# Side-chain edits to a minibinder against a Chitinophaga methyltransferase family protein

The starting design is an 88-residue minibinder that lies across a strand and neighbouring helices of its target, a methyltransferase family protein from Chitinophaga. All structures here are computed, and every statement about binding is a prediction drawn from a modelled interface, not a measurement.

Target sequence, possibly a single domain: MTNPFDMDEQQAKDLAAQLGKPQGEDGLKVADHMHVNNGEMSKHAIDVLNISEQDVILEIGPGNGGHAPYAIAKAAGTTYYGIDISATMVAAAKEKNTELIAANRAHFQLGDGITLPYQASFFNKVFTVNTLYFWQDYAQQLAEINRVMQPGGILCIAIRSKSFMEKLPFTKFGFRMFEANDVITLLLENGFTPMHVVKATEEGTTNSGEKFEKDRLLILATPVKGK

Starting design: MKLLERTVYIRLNKEEAEEYLEALKNNKMPSEELEKIIKEKAKEEAKKKYGEDVEIVIPMNLELMEVKDEDKGKYALFKVKVFIIKKD

Backbone model:
Amino acid sequence: MTNPFDMDEQQAKDLAAQLGKPQGEDGLKVADHMHVNNGEMSKHAIDVLNISEQDVILEIGPGNGGHAPYAIAKAAGTTYYGIDISATMVAAAKEKNTELIAANRAHFQLGDGITLPYQASFFNKVFTVNTLYFWQDYAQQLAEINRVMQPGGILCIAIRSKSFMEKLPFTKFGFRMFEANDVITLLLENGFTPMHVVKATEEGTTNSGEKFEKDRLLILATPVKGK
Amino acid sequence: MKLLERTVYIRLNKEEAEEYLEALKNNKMPSEELEKIIKEKAKEEAKKKYGEDVEIVIPMNLELMEVKDEDKGKYALFKVKVFIIKKD
């Protein structure tokens, strides 16, 4: 992404559409850019999950699947699942992770953005980076995440704050934005107990060398089962 | 369910504060033992301020406010966000 603060309205609409559901060649370019731009945030989300040996991991919205190797490498015997609403992204993720798929360590599939095609109590760890803005039914999606998570599992939702996101021209189109407290409330209302809020900042650089600050919020929660 | 966001202040000794801050620096969660200490201290402060019968959720959202070096040792003062649960 060259300069996220300087684009015309049509560029902003086009980018927003691709961030929500990448498609075609433009979607591949956006996904490659987001893999780089969100690298520290994605690694941070993976780090705070405390992935252990034999963990089964779900990433919701992995994009091009560029961080699957990092998650898998955290411990021995791990298995990674990625689910994305974009067929373009699923195809890209499979292409990028051929060896891990052949080794039965990574799996990618197309989802509908609402339900999860997995059995109950399957995942030890679930994470999602920069997807919360686009969820169509928060209650149903959280109920599905609760269902597929093991008791004692950890969910990490990673976002940029509303305060940061509001500054970007493309977030006017199809984004719901959150502060940490909004996410905490959402989780408490929908079958999760929040465990941690982690805040950090990082430096971004445009193609022309201009520096800017971006933040990240990571909210960790555990599912409330049987109630 | 309605949630009331409130703030309390807790003290961590040198070892506790260093563990918490180092965990954050390394993108890790603190130990289970430290988490219990922080939650119990924050719960105690919230009950003193808002009543013994409140139901409280503590999502470990801490901000370092200051470090003091007093005669009996160093401590760090942390601001902690807590949520008080209200019915309907």

The binder's second strand meets the target's strand around His196 and Val197, with binder Pro59 providing backbone hydrogen bonding. Binder Leu3, Glu5 and Phe83 face the target helix that carries Asn181, Ile184 and Leu188. In a binder loop, Asn27 reaches a second target helix at His44 and Asp47, while Met29 rests against the target's His196 and Leu220. Each variant is made from the best design so far and compared with it.

## Variant 1: N27I

N27I probably impairs binding. Binder Asn27 hydrogen-bonds to the target's His44 and lies against Asp47, whereas the isoleucine variant cannot be placed on the target with confidence. A branched hydrocarbon side chain offers no hydrogen bond and may be a poor neighbour for these polar residues. Asn27 stays.

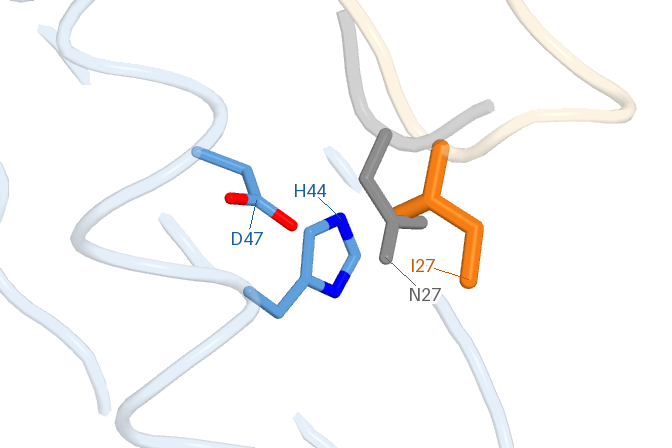
N27I near the target's His44 and Asp47, with the old side chain gray, the new one orange and target residues blue. In every panel, a dashed line is a polar contact in that particular model; the text follows the consensus of the predictions, so the two can differ.

## Variant 2: E5H

E5H leaves the binder's predicted binding about the same. Glu5, on the binder's first strand, hydrogen-bonds to the target's Asn181; histidine bonds instead to Thr185, a turn further along that helix. Binder Asn27 also loses touch with target Asp47. The exchange of polar partners brings no apparent advantage, and the edit is not kept.

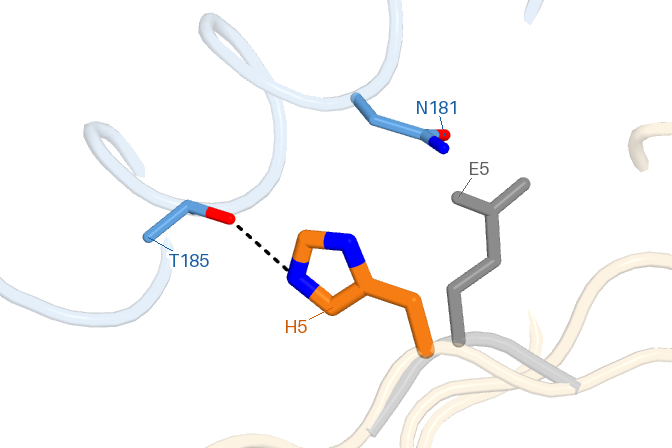
E5H with the target's Asn181 and Thr185.

## Variant 3: M29F

The M29F variant is predicted to bind less avidly than the best design so far. Binder Met29 fits against the target's His196 and Leu220, but phenylalanine yields no reliable model of the complex. Both side chains are hydrophobic, so shape may be the difficulty: methionine can bend to suit a surface where a rigid ring cannot. Met29 is retained.

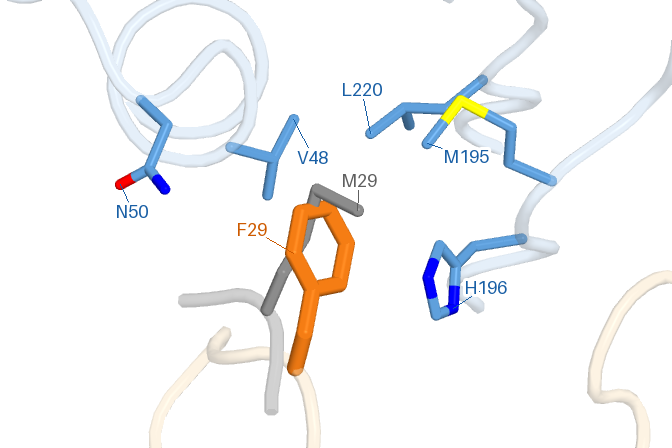
M29F among the target's Val48, Asn50, Met195, His196 and Leu220.

## Variant 4: E5S

E5S probably makes little difference to binding. The short serine only grazes the target's Asn181, giving up the hydrogen bond made by glutamate. Elsewhere, binder Met29 and Glu35 gain contact with target Val48 and His196, respectively, while binder Asn27 leaves target Asp47 and binder Lys81 is no longer near the like-charged target Lys199. Either the lost bond is worth little or these shifts offset it. Glu5 stays.

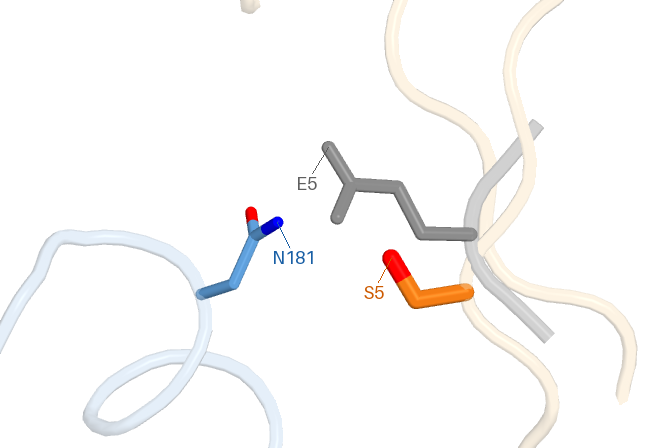
E5S beside the target's Asn181.

## Variant 5: E5L and N27Q

With E5L and N27Q together, the binder is expected to hold the target about as well as before. Binder Leu5 rests against target Asn181 without hydrogen bonding. Binder Gln27, longer than asparagine, keeps a hydrogen bond to target His44, now involving backbone, and trades contact with Asp47 for contact with Ala200 and a hydrogen bond to Arg216. Binder Asn61 also gains a hydrogen bond to target Lys199. The new bonds bring no net predicted gain, although the two edits could mask each other. Neither is carried forward.

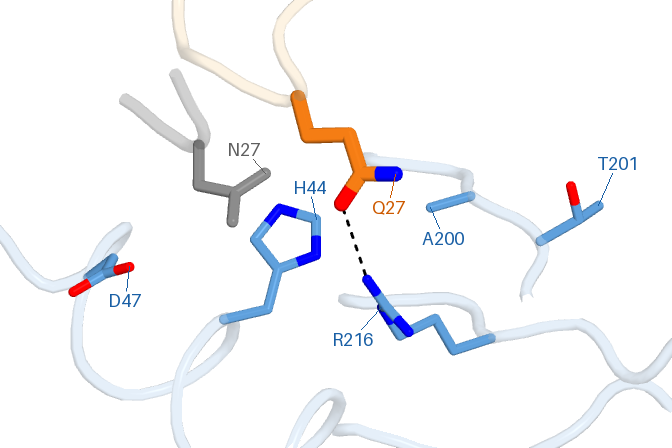
N27Q with the target's His44, Asp47, Ala200, Thr201 and Arg216.

## Variant 6: N27S

The N27S variant is predicted to bind far more avidly than the best design so far. Serine itself does less than asparagine, touching the target's Asp47 but giving up His44. Nearby, however, binder Met29 gains contact with target Val48 and a backbone hydrogen bond to Asn50. Binder Leu3 moves from target Thr185 and Leu188 toward Asn181, and binder Glu5 loses its hydrogen bond. A small polar residue may let the loop settle more favourably, with the benefit arising around Met29. N27S is carried forward.

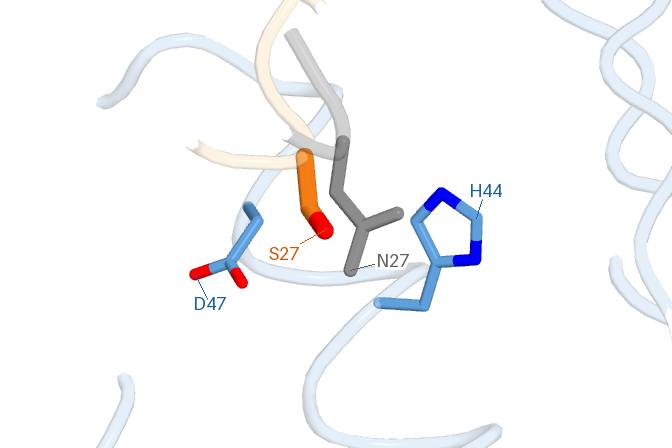
N27S beside the target's His44 and Asp47.

## Variant 7: I58N

I58N probably impairs binding severely. In the best design so far, Ile58 on the binder's second strand lies against the target's Pro194 and His196. With asparagine, no dependable binding arrangement emerges. Isoleucine favours strands and buries well, whereas an amide of similar size would need hydrogen-bond partners that this patch may not supply. Ile58 is retained.

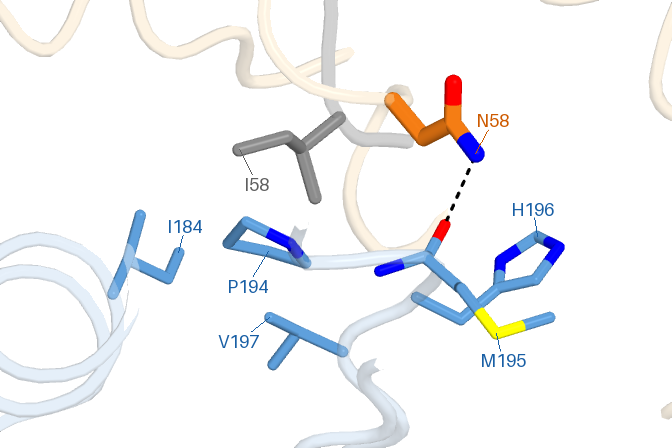
I58N with the target's Ile184, Pro194, Met195, His196 and Val197.

## Variant 8: S27A

S27A makes the binder's predicted binding much worse. The binder shifts on the target, and Ala27 exchanges serine's contact with target Asp47 for contact with Ala200 and a backbone hydrogen bond to His44. Binder Met29 loses its backbone bond to target Asn50, and binder Leu3 slides from target Asn181 and Ile184 to Leu188. Binder Glu5 regains its bond to target Asn181, which evidently does not compensate. Since alanine lacks only the hydroxyl, small size alone seems insufficient, and polarity may help seat the loop. Ser27 stays.

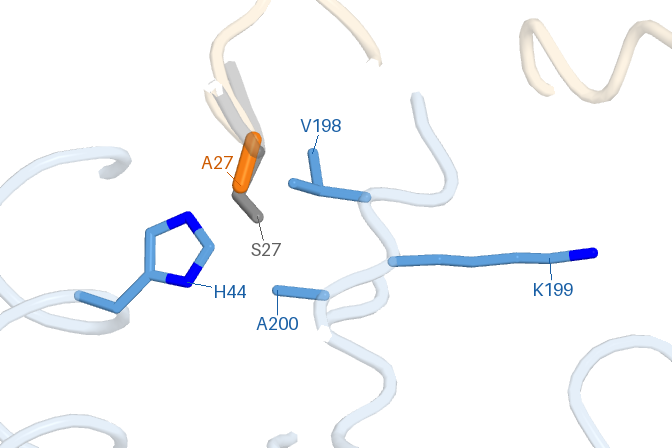
S27A with the target's His44, Val198, Lys199 and Ala200, the old binder laid onto the new pose.

## Variant 9: E35F and I56K

The variant combining E35F and I56K is predicted to bind more avidly than the best design so far. Glu35, in the binder's second helix, hydrogen-bonds to the target's His196; phenylalanine instead lies against both Met195 and His196. Binder Ile56 has no consistent target contact, and lysine there only brushes target Thr193 and Pro194. Binder Ile58 also gains contact with target Met195, while binder Pro59 exchanges packing against target His196 for a backbone hydrogen bond. An aromatic ring plausibly suits the methionine and histidine surface, but this variant cannot divide the credit between its edits. Both are carried forward.

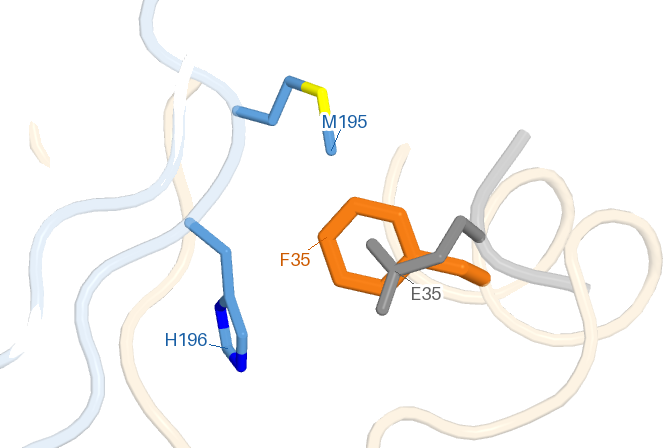
E35F beside the target's Met195 and His196.

## Variant 10: M29N and N61W

M29N and N61W together probably weaken binding greatly. Binder Met29 nestles among the target's Val48, His196 and Leu220, with a backbone bond to Asn50. Binder Asn61 pairs backbone to backbone with target Val197, touches Val198 and hydrogen-bonds to the backbone of Lys199. The doubly edited binder has no trustworthy placement. Asparagine at 29 may remove useful hydrophobic surface, and tryptophan at 61 may crowd the strand pairing; either or both could be responsible. Neither is kept.

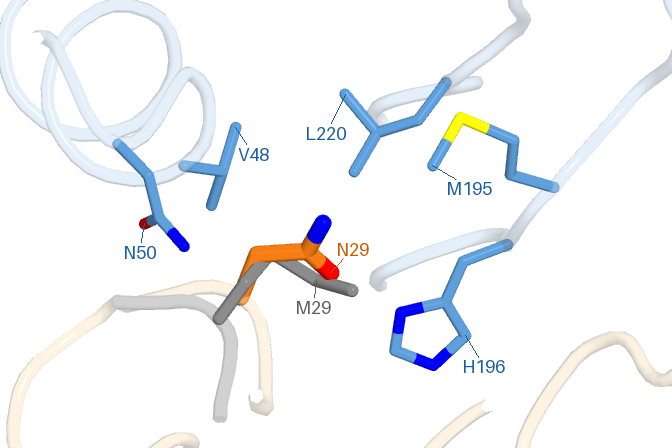
M29N among the target's Val48, Asn50, Met195, His196 and Leu220.

## Variant 11: I58F

With I58F, the binder is predicted to hold the target less well. Binder Ile58 covers the target's Pro194, Met195 and His196. Phenylalanine keeps Pro194 but otherwise turns to Ile184 and Leu188 on the target helix, and binder Ile85 loses its own contact with Leu188. The larger ring appears to abandon part of the strand and displace a neighbour, suggesting that this position needs the right shape as well as hydrophobicity. Ile58 stays.

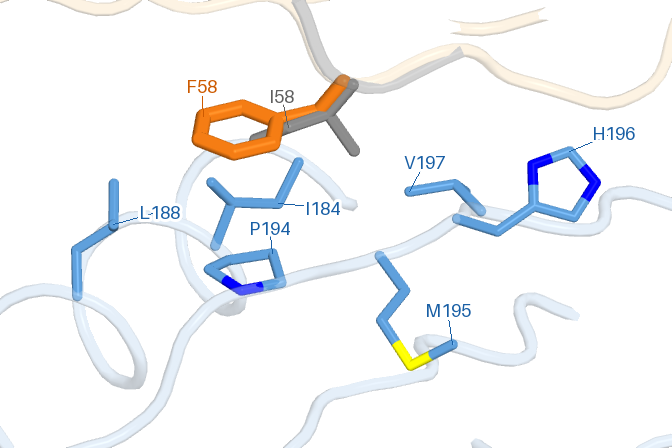
I58F with the target's Ile184, Leu188, Pro194, Met195, His196 and Val197.

## Variant 12: S27N

The S27N variant is expected to bind more avidly than the best design so far. Binder Ser27 by now touches both His44 and Asp47 of the target; asparagine keeps these contacts and adds a hydrogen bond between its backbone and that of target Val48. This restores the starting residue, whose replacement by serine was earlier strongly favoured. The binder now carries Phe35 and Lys56, which may seat it so that asparagine can make the extra bond. A position's preference can thus depend on the rest of the design. S27N is carried forward.

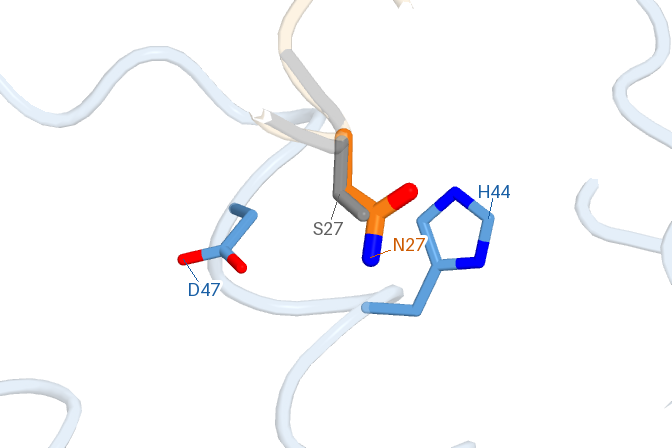
S27N beside the target's His44 and Asp47.

## Variant 13: F83M

F83M probably impairs binding substantially. Phe83, on the binder's fourth strand, bridges the target's helix, at Ala180, Asn181 and Ile184, and its strand, at Val197. Methionine keeps only Asn181 and Ile184. Binder Asn61 also loses its backbone pairing with target Val197 and its contact with Val198. The broad ring seems to fill the space between helix and strand and to support the adjacent pairing in a way a slender chain cannot. Phe83 is retained.

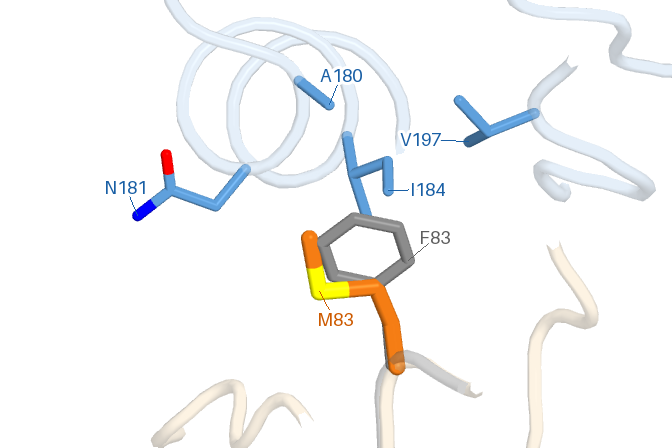
F83M with the target's Ala180, Asn181, Ile184 and Val197.

## Variant 14: I58R

I58R is expected to make the binder hold the target far worse. Binder Ile58 here sits among the target's Ile184, Pro194, Met195 and His196, and arginine leaves the complex without a credible pose. A long, charged side chain is presumably costly to bury in this largely nonpolar patch, consistent with the poor result for asparagine. Ile58 stays.

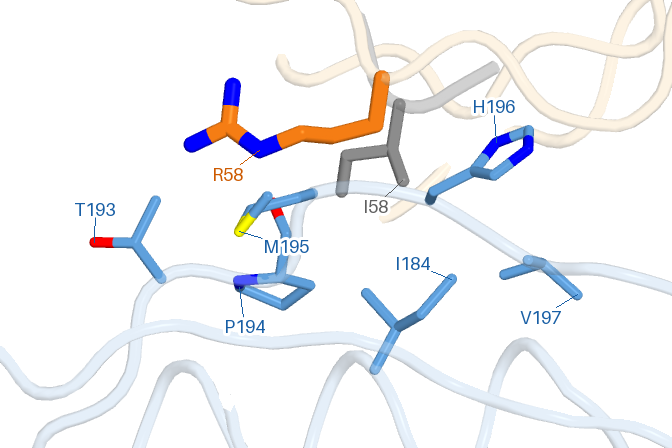
I58R with the target's Ile184, Thr193, Pro194, Met195, His196 and Val197, the variant laid onto the earlier design's pose.

## Variant 15: K56D

The K56D variant is predicted to bind about as well as the best design so far. Binder Lys56 only skims the target's Thr193 and Pro194, and aspartate makes no lasting contact. Tolerance of a charge reversal suggests a peripheral position, and hints, without proving it, that E35F supplied most of the predicted gain in variant 9. Lys56 stays.

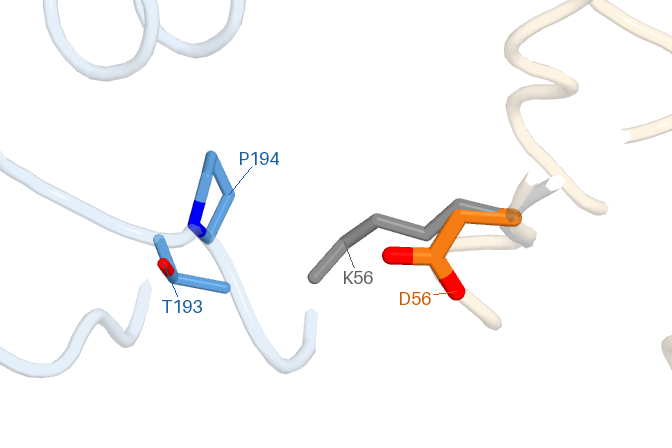
K56D near the target's Thr193 and Pro194.

## The final design

The best design overall is variant 12, which differs from the start only by E35F and I56K. It is predicted to bind far better than the starting design, and its interface is modelled with confidence.

Final design: MKLLERTVYIRLNKEEAEEYLEALKNNKMPSEELFKIIKEKAKEEAKKKYGEDVEKVIPMNLELMEVKDEDKGKYALFKVKVFIIKKD

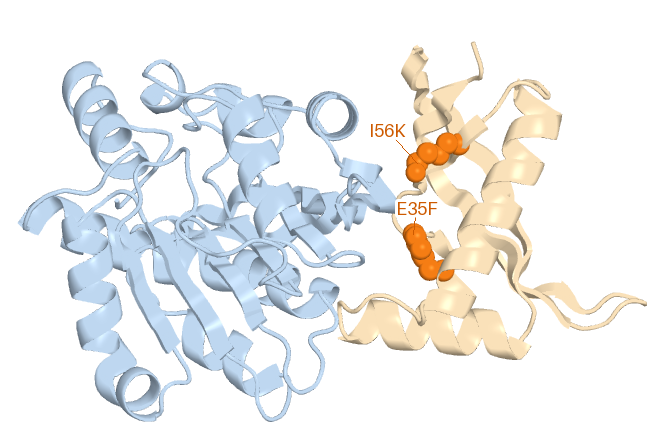
The final complex, with the target pale blue, the binder pale orange and side chains that differ from the start as orange spheres.

## What this target wants from a binder

The predictions favour backbone pairing with the target's Val197, through binder Pro59 and Asn61, flanked by well-fitted hydrophobic side chains. On the binder, these are isoleucine at 58 against target Ile184 and Pro194 to His196, phenylalanine at 83 between the target's helix and strand, and flexible methionine at 29 against target Val48, His196 and Leu220. Phenylalanine at binder position 35, over target Met195 and His196, also appears favourable, though it was introduced only alongside I56K.

Beside the target's His44 and Asp47, the predictions favour a compact polar residue at binder position 27: serine in the starting context, asparagine in the final one. Binder positions 5 and 56 tolerate the changes tried. The models argue against isoleucine or alanine at 27, phenylalanine at 29, polar, charged or bulkier residues at 58, methionine at 83, and the combination of M29N with N61W.